# Antibody design review: the helical face of N-(5'-phosphoribosyl)anthranilate isomerase

The binder, an antibody Fv, covers a mostly helical surface of N-(5'-phosphoribosyl)anthranilate isomerase from Rhodobacterales. Alanine, leucine and methionine side chains lie beside two glutamines, bordered by arginines and a loop aspartate that leads into a strand.

Target sequence: MAILPAHITPDRWLAQIFASQEAMGGDVVKRKIRDVERLVGRDAFVSAAARRGFQVVENDRHFVIFCNGQPIRRVR

Starting Fv: VH: QVQLVQSGAEVKKPGASVKVSCKASGYTFTDSYMHWVRQAPGQGLEWMGRINPDFGSTKYAPRLQDRVTMTRDTSTSTVYMELSSLRSEDTAVYYCARSEPDGIAYWGQGTTVTVSS VL: DVVMTQSPLSLPVTLGQPASISCKSSQSLLYEMNINALNWFQQRPGQSPRRLIYWASDRDSGVPDRFSGSGSGTDFTLKISRVEAEDVGVYYCMQMYNGLQTFGQGTRLEIK

Modelled complex:
Amino acid sequence: MAILPAHITPDRWLAQIFASQEAMGGDVVKRKIRDVERLVGRDAFVSAAARRGFQVVENDRHFVIFCNGQPIRRVR
Amino acid sequence: QVQLVQSGAEVKKPGASVKVSCKASGYTFTDSYMHWVRQAPGQGLEWMGRINPDFGSTKYAPRLQDRVTMTRDTSTSTVYMELSSLRSEDTAVYYCARSEPDGIAYWGQGTTVTVSS
Amino acid sequence: DVVMTQSPLSLPVTLGQPASISCKSSQSLLYEMNINALNWFQQRPGQSPRRLIYWASDRDSGVPDRFSGSGSGTDFTLKISRVEAEDVGVYYCMQMYNGLQTFGQGTRLEIK
Repeated sequence: MAILPAHITPDRWLAQIFASQEAMGGDVVKRKIRDVERLVGRDAFVSAAARRGFQVVENDRHFVIFCNGQPIRRVR
Repeated sequence: QVQLVQSGAEVKKPGASVKVSCKASGYTFTDSYMHWVRQAPGQGLEWMGRINPDFGSTKYAPRLQDRVTMTRDTSTSTVYMELSSLRSEDTAVYYCARSEPDGIAYWGQGTTVTVSS
Repeated sequence: DVVMTQSPLSLPVTLGQPASISCKSSQSLLYEMNINALNWFQQRPGQSPRRLIYWASDRDSGVPDRFSGSGSGTDFTLKISRVEAEDVGVYYCMQMYNGLQTFGQGTRLEIK
């Protein structure tokens, strides 16, 4: 389990996802579901992704965030 | 506890290629970008590019994109940087560096590549 | 391309005195949530670079509180409140907006 910095707020933690170099570059980001729910809550996280037009899926223990608004197609 | 261990020094002739490795430990390899940054003797830092080790996708500095290739092997938690058509000005220390969402955070020890005739 | 310009390039400082390093970007680095996409690095002689500051003003873990970062948009500053002998080295700013990274030229800090 990662050790979190002191004084990090839910908004600053969301910035580590949505203002990251990965998000700015339109890439794919993974975050542990447990960490999201504990630190910011599922509703706040889903709303933040939705405001940006990013699609989010669950896979095993992770959320997978597509930071680009492009369609997702299941190939298999 | 995060460690980035790079392969050893290389001496190459102009026109050759070099492939430098960077083995990661102490974190989930596929969770973070790996960057390559070089530093010629007495000079500043030059960003070369990065790889997303989860998908293998890359982005390269425009100045180097014709000569640099970055790859990874997820089974060994290792990234590779290959620079082709070496010139004397490619003599430098080459660093791998792990990013966090807020920027480049952890650096390898560096690999010296010397290009001489 | 984003150009990062540091000044001064050479900074002699008396021990115990403050130091200030400027970094200017050719375009705004201000992003959503009031985040500036700017890191500061220190490279001591013979060592790999070490991150000091991320998001323009947040100190990395283990960095002494005599280091502080400020600025927004295009103008950024790294300050050392009281320079110590171990602070000798080269300091770089780096932008990370748009998925490409660009370093400033570096500022060499020396004890005079």

All structures and outcomes here are computed, not measured, with each effect judged by comparing predicted interfaces. Binder residues carry H: or L: for the heavy or light chain, and target residues have no prefix. Numbering is sequential along each chain and follows no antibody scheme. Each variant is compared with the reference, the best design up to that point.

## The Asp27 loop and neighbouring Gln21

H:Asn52Arg replaces a CDR-H2 asparagine that only grazes Val28. If this edit is made, binding is predicted to be far better. The arginine lies against Asp27 and Val28, forms a salt bridge with Asp27 and hydrogen-bonds to the Val28 backbone. Elsewhere, H:Asp102 gains a hydrogen bond to Gln16, while H:Asp54 loses its salt bridge with Lys30. Arginine's reach and positive charge probably let it serve both the carboxylate and the backbone. This variant becomes the reference.

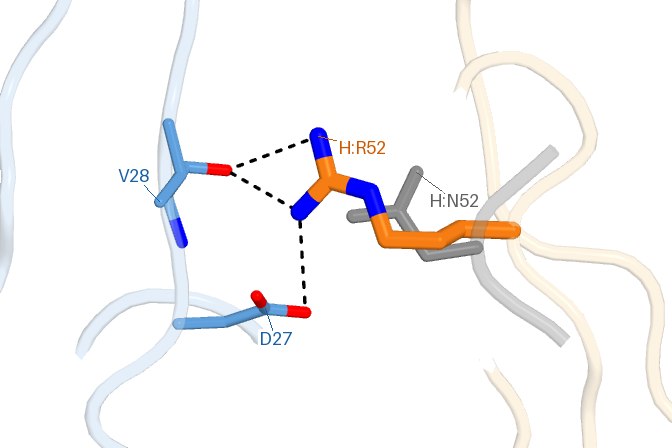
H:Asn52Arg beside Asp27 and Val28, with the old side chain gray, the new one orange and target residues blue. Only one of the repeated predictions is pictured each time, with dashes for its possible hydrogen bonds; the description keeps to bonds found in a majority of the models.

The L:Met96Gln variant alters a CDR-L3 methionine that rests against Gln21. It is modelled as neither a stronger nor a weaker binder than the reference. The glutamine only brushes Gln21 and Met24, and Gln21 loses a hydrogen bond with the H:Glu100 backbone while gaining one with L:Gln101. These changes may offset each other, and methionine stays.

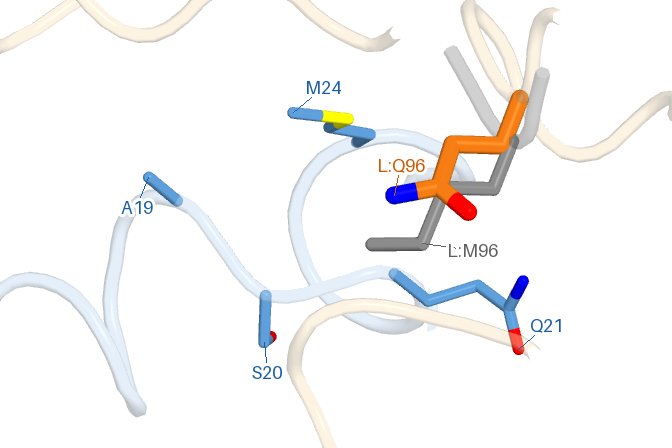
L:Met96Gln with Ala19, Ser20, Gln21 and Met24.

H:Arg52Glu reverses the charge of the residue that holds Asp27 and Val28. What follows is a predicted impairment of binding. The glutamate finds no lasting contact and H:His35 loses its hydrogen bond to Gln21, although the bridge from H:Asp54 to Lys30 returns. Loss of the arginine's contacts, perhaps compounded by repulsion from Asp27, is the likely cause. Arginine is retained.

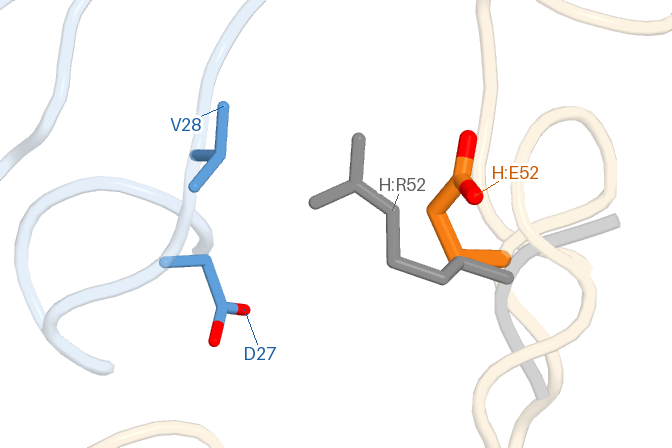
H:Arg52Glu near Asp27 and Val28.

## The helical face and Arg52

L:Met33Tyr puts an aromatic ring where a CDR-L1 methionine covers Leu14 and Ala15. With this edit, binding is expected to be comparable. Tyrosine covers the same two residues, suggesting that this nonpolar patch accepts either bulky side chain. The reference is unchanged.

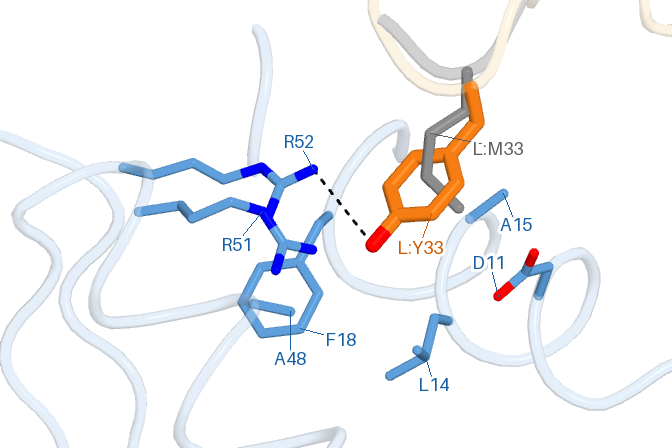
L:Met33Tyr among target residues including Leu14, Ala15, Phe18 and Arg52.

The L:Glu32Ile variant removes a CDR-L1 glutamate that leans on the target's Arg52 and forms a salt bridge with it. Its predicted binding is neither stronger nor weaker. Isoleucine settles against Phe18 and Arg52, while the contacts of H:Asp102 with Gln16 and of L:Met96 with Gln21 lapse. Nonpolar packing may compensate for the missing charge pair, but the edit is not kept.

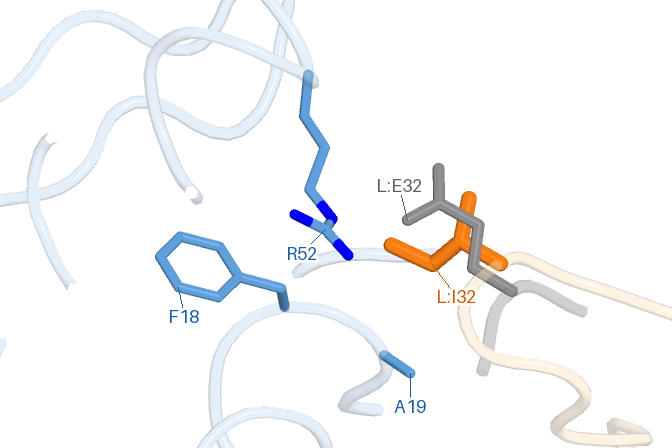
L:Glu32Ile with Phe18, Ala19 and Arg52.

H:Gly103His/L:Trp55Glu/L:Tyr97Val changes three loops. The CDR-H3 glycine skims Gln21, the CDR-L2 tryptophan lies across Arg12, Ala15 and Gln16, and the CDR-L3 tyrosine just reaches Met24. The computed result is a large impairment of binding. The Fv cannot be placed reliably, so no new contacts can be read. Losing the tryptophan's broad surface or crowding Gln21 could be responsible, but the edits cannot be separated, and all are dropped.

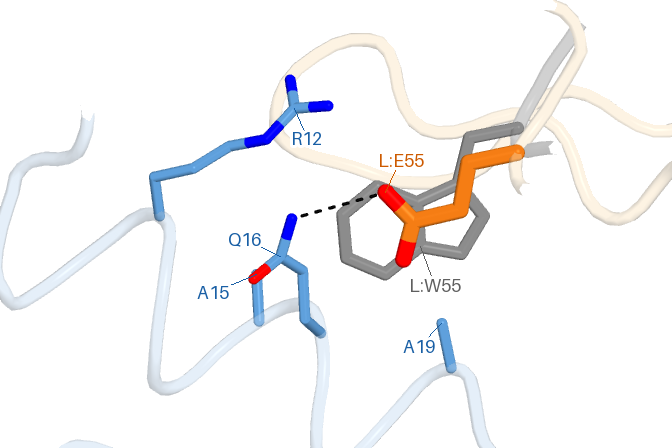
L:Trp55Glu with Arg12, Ala15, Gln16 and Ala19.

## CDR-H3 and the light-chain loops around Gln16 and Gln21

H:Pro101Glu replaces a CDR-H3 proline that sits against Gln16 and Ser20 and shares a backbone-to-backbone hydrogen bond with Gln21. If it is made, binding is predicted to be poorer. Glutamate keeps the Ser20 contact and gains a salt bridge with Arg31, but the Gln16 packing and Gln21 bond disappear, as does the bond from H:Asp102 to Gln16. Proline's rigid ring probably shapes the loop in a way that a new charge pair cannot replace, and it stays.

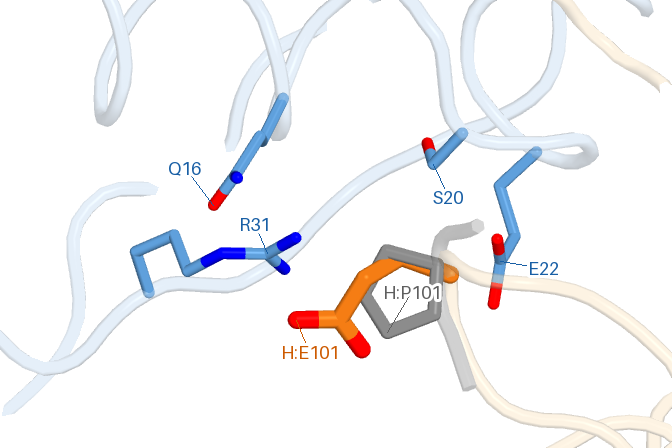
H:Pro101Glu with Gln16, Ser20, Glu22 and Arg31.

The H:Asp102Gly/L:Tyr31Asp/L:Asp58Gly variant replaces, respectively, a hydrogen-bond partner of Gln16, a CDR-L1 ring over Ala19 and Met24, and a CDR-L2 salt-bridge partner of Arg12. It is modelled as by far the weaker binder, with no dependable placement on the target. Stripping two polar contacts while setting a charge on a nonpolar patch is a plausible cause, though each edit's share is unknown. The reference stands.

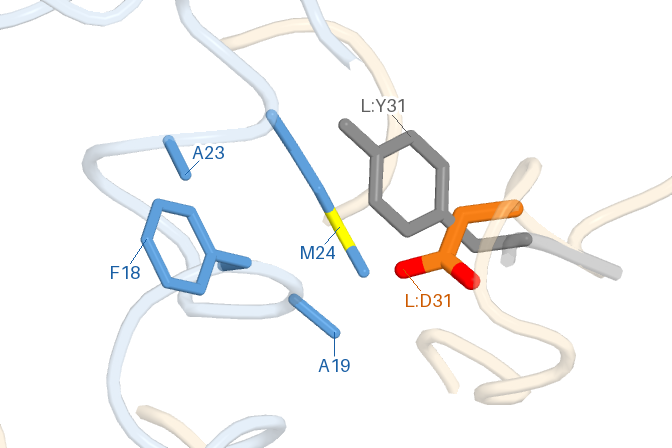
L:Tyr31Asp, with the variant laid onto the earlier design's pose, beside Phe18, Ala19, Ala23 and Met24.

H:Ser99Gly removes the side chain of a CDR-H3 serine that hydrogen-bonds to Gln21. What follows is a predicted enhancement of binding. Glycine itself hardly meets Gln21, but the backbone of H:Gly103 now bonds to it. The extra room or flexibility may let the loop close more snugly around the glutamine. The edit is carried into the reference.

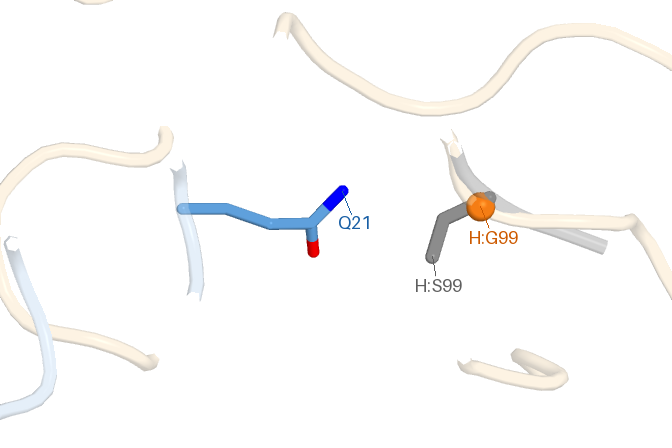
H:Ser99Gly beside Gln21.

H:Asp102Glu/L:Glu32Asp/L:Tyr97Ile lengthens the acid bonded to Gln16, shortens the acid paired with the target's Arg52, and replaces the tyrosine at the fringe of Met24. If these edits are made, binding is expected to be better. The hydrogen bond, salt bridge and glancing contact all persist. Framework residue L:Tyr54 gains a hydrogen bond to Arg12, while some packing against Ala15 and Gln16 is lost. A small adjustment in fit may explain the gain, which cannot be credited to any one edit. All three join the reference.

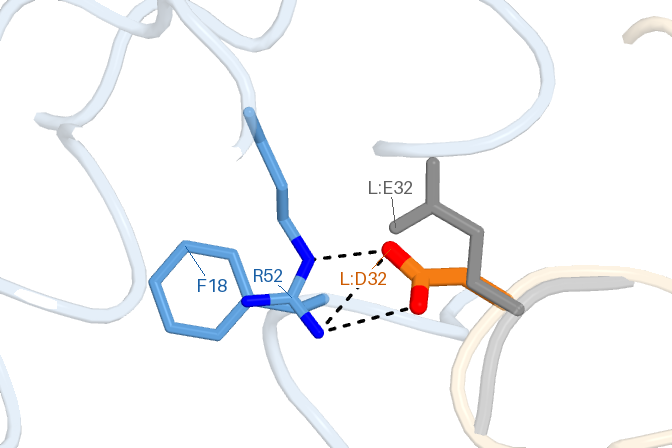
L:Glu32Asp with Phe18 and Arg52.

The H:Gly103Leu variant adds bulk where the glycine backbone bonds to Gln21. It is predicted to be much the weaker binder. The Fv shifts on the target, leucine meets Ile8, and the backbone bonds from H:Glu100, H:Pro101 and the edited position to Gln21 all vanish. New contacts from L:Tyr31 and L:Trp55 do not make up the difference. The original arrangement seems to leave no room for this side chain, and glycine stays.

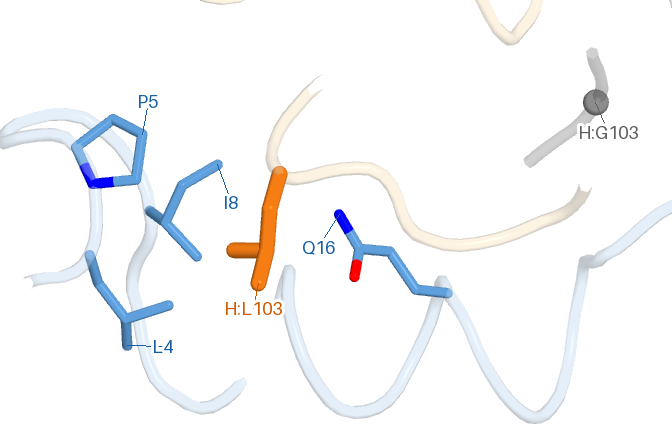
H:Gly103Leu, with the old binder laid onto the new pose, near Leu4, Pro5, Ile8 and Gln16.

## Heavy-chain contacts from Gln21 to Lys30

H:Arg50Tyr replaces the other CDR-H2 arginine that forms a salt bridge with Asp27. The modelled consequence is impaired binding. Tyrosine scarcely reaches Asp27, and across the interface L:Met33 loses its packing against Leu14 and Ala15. The cost may come from the missing charge together with the altered light-chain fit. The edit is dropped.

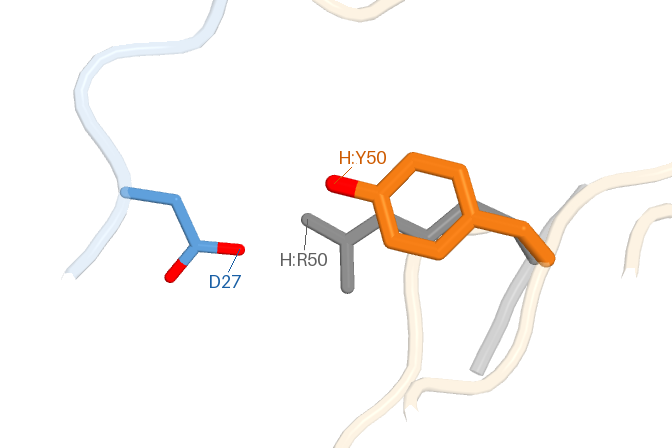
H:Arg50Tyr beside Asp27.

H:Glu100Asn changes a CDR-H3 residue whose backbone hydrogen-bonds to Gln21. If it is made, predicted binding is comparable. Asparagine preserves that bond, and L:Trp55 regains contact with Gln16. The side chain probably matters little in this exchange because the main chain makes the contact. The reference keeps glutamate.

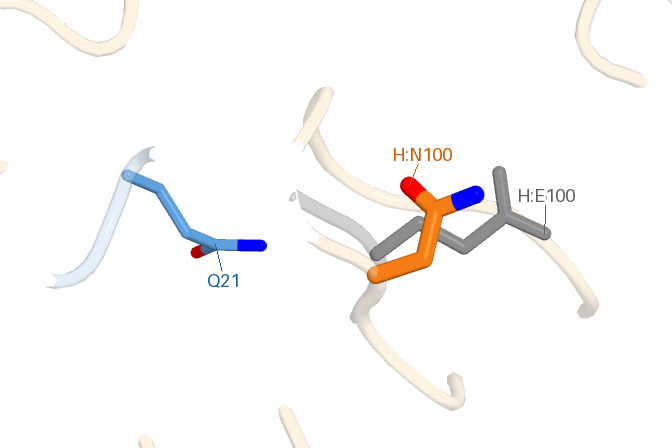
H:Glu100Asn beside Gln21.

The H:Arg52Tyr variant gives up the arginine that engages Asp27 and the Val28 backbone. It is computed to be the weaker binder. Tyrosine only skirts Val28, Val29 and Lys30, although H:Asp54 pairs with Lys30 again and H:Phe55 rests on Val28. Taken with asparagine and glutamate at this position, the result suggests a need for a long, positive hydrogen-bond donor that bulk alone cannot meet. Arginine stays.

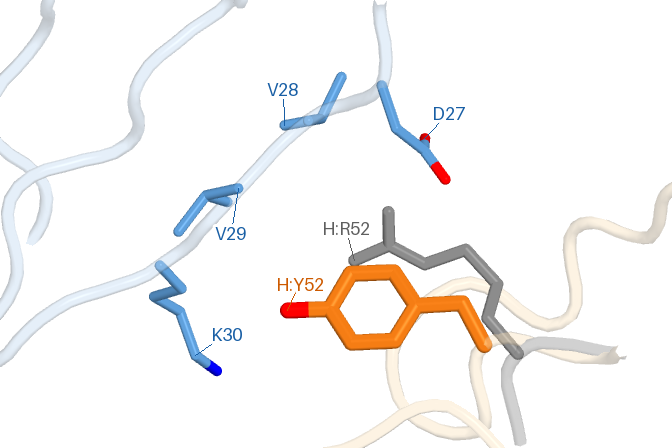
H:Arg52Tyr with Asp27, Val28, Val29 and Lys30.

## The Gln21 to Asp27 stretch and the Arg52 edge

H:Tyr33Leu/H:Gly103Asp/L:Asp32Ile replaces a CDR-H1 tyrosine that lies against Gln21 and Glu22 and hydrogen-bonds to Asp27, the glycine bonded to Gln21, and the aspartate paired with the target's Arg52. What follows is a severe predicted impairment of binding. No trustworthy complex emerges. The earlier leucine result makes H:Gly103Asp a suspect, but the other edits may contribute, and none is kept.

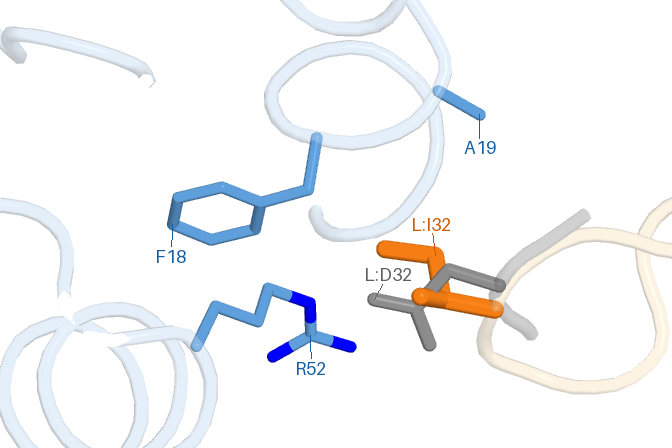
L:Asp32Ile with Phe18, Ala19 and Arg52.

H:Tyr33Phe/L:Asp32Gly/L:Met33Tyr removes the hydroxyl bonded to Asp27 and the acid paired with the target's Arg52, and enlarges the residue over Leu14 and Ala15. With these edits, binding is expected to be far poorer. Phenylalanine still covers Gln21 and Glu22 but cannot bond to Asp27, glycine merely grazes Ala19, and the new tyrosine contacts Leu14, Ala15 and Arg52. L:Tyr54 also loses its bond to Arg12. Since L:Met33Tyr alone is neutral in an earlier reference, the lost polar contacts are the likelier cause, though neither of the other edits is isolated. The reference stands.

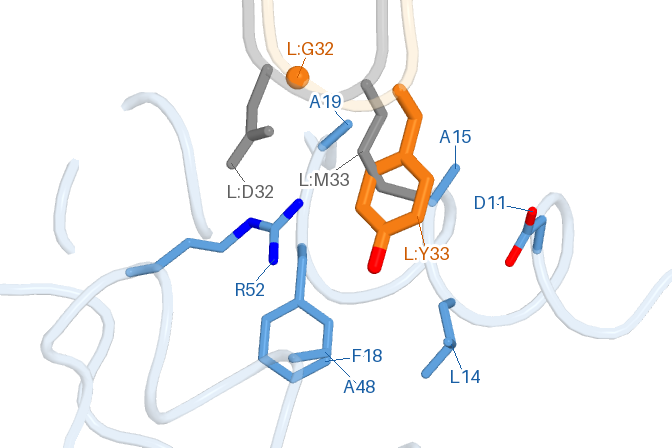
L:Met33Tyr and L:Asp32Gly among target residues including Leu14, Ala15, Ala19 and Arg52.

The H:Lys59Thr variant shortens a CDR-H2 lysine in marginal contact with Gly25. It is modelled as neither the stronger nor the weaker binder, and is not adopted. Threonine makes no persistent contact, as suits a peripheral position. The salt bridge from H:Arg50 to Asp27 also lapses without evident cost, so that bridge alone may not explain the H:Arg50Tyr result.

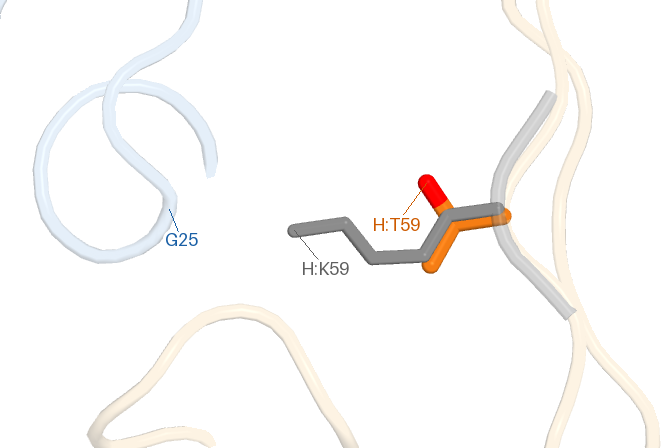
H:Lys59Thr near Gly25.

H:Gly103Asn gives a polar side chain to the glycine whose backbone bonds to Gln21. The predicted result is greatly impaired binding. Asparagine has no stable contact with the target, and Gln21 also loses its bond with the H:Glu100 backbone and its packing with H:Tyr33. Polar asparagine and nonpolar leucine are both very costly here, which points to limited space or a backbone shape that needs glycine. The edit is dropped.

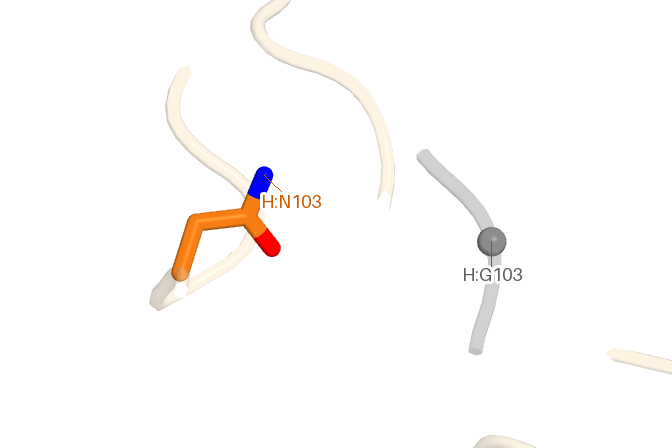
H:Gly103Asn, with the old binder laid onto the new pose and no target residue close enough to be drawn.

## The whole interface

The best design carries H:Asn52Arg/H:Ser99Gly/H:Asp102Glu/L:Glu32Asp/L:Tyr97Ile. It is predicted to bind far better than the starting Fv, and its interface is modelled with confidence.

Final Fv: VH: QVQLVQSGAEVKKPGASVKVSCKASGYTFTDSYMHWVRQAPGQGLEWMGRIRPDFGSTKYAPRLQDRVTMTRDTSTSTVYMELSSLRSEDTAVYYCARGEPEGIAYWGQGTTVTVSS VL: DVVMTQSPLSLPVTLGQPASISCKSSQSLLYDMNINALNWFQQRPGQSPRRLIYWASDRDSGVPDRFSGSGSGTDFTLKISRVEAEDVGVYYCMQMINGLQTFGQGTRLEIK

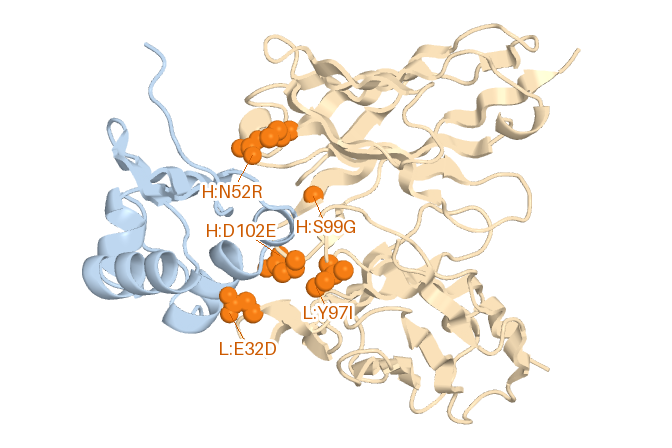
The final complex, with the target pale blue, the binder pale orange and side chains that differ from the start as orange spheres.

The predictions favor a binder that grips Gln21 with the CDR-H3 backbone at H:100, H:101 and H:103, assisted by H:His35. That means glycine at H:99 and H:103 and proline at H:101, while H:100 accepts glutamate or asparagine. At Asp27 they favor arginine at both H:52 and H:50.

Evidence from combined edits is less direct. It supports keeping H:Tyr33 with its hydroxyl, aromatic cover of the helical face by L:Tyr31 and L:Trp55, and acids at H:102 and L:58 facing Gln16 and Arg12. There is more latitude at L:32 (an acid or isoleucine), L:33 (methionine or tyrosine), L:96 (methionine or glutamine) and H:59 (lysine or threonine).

The predictions argue against adding a side chain at H:103, swapping the arginines beside Asp27 for acidic or aromatic residues, trading the CDR-H3 proline for a new salt bridge, and removing several established contacts at once.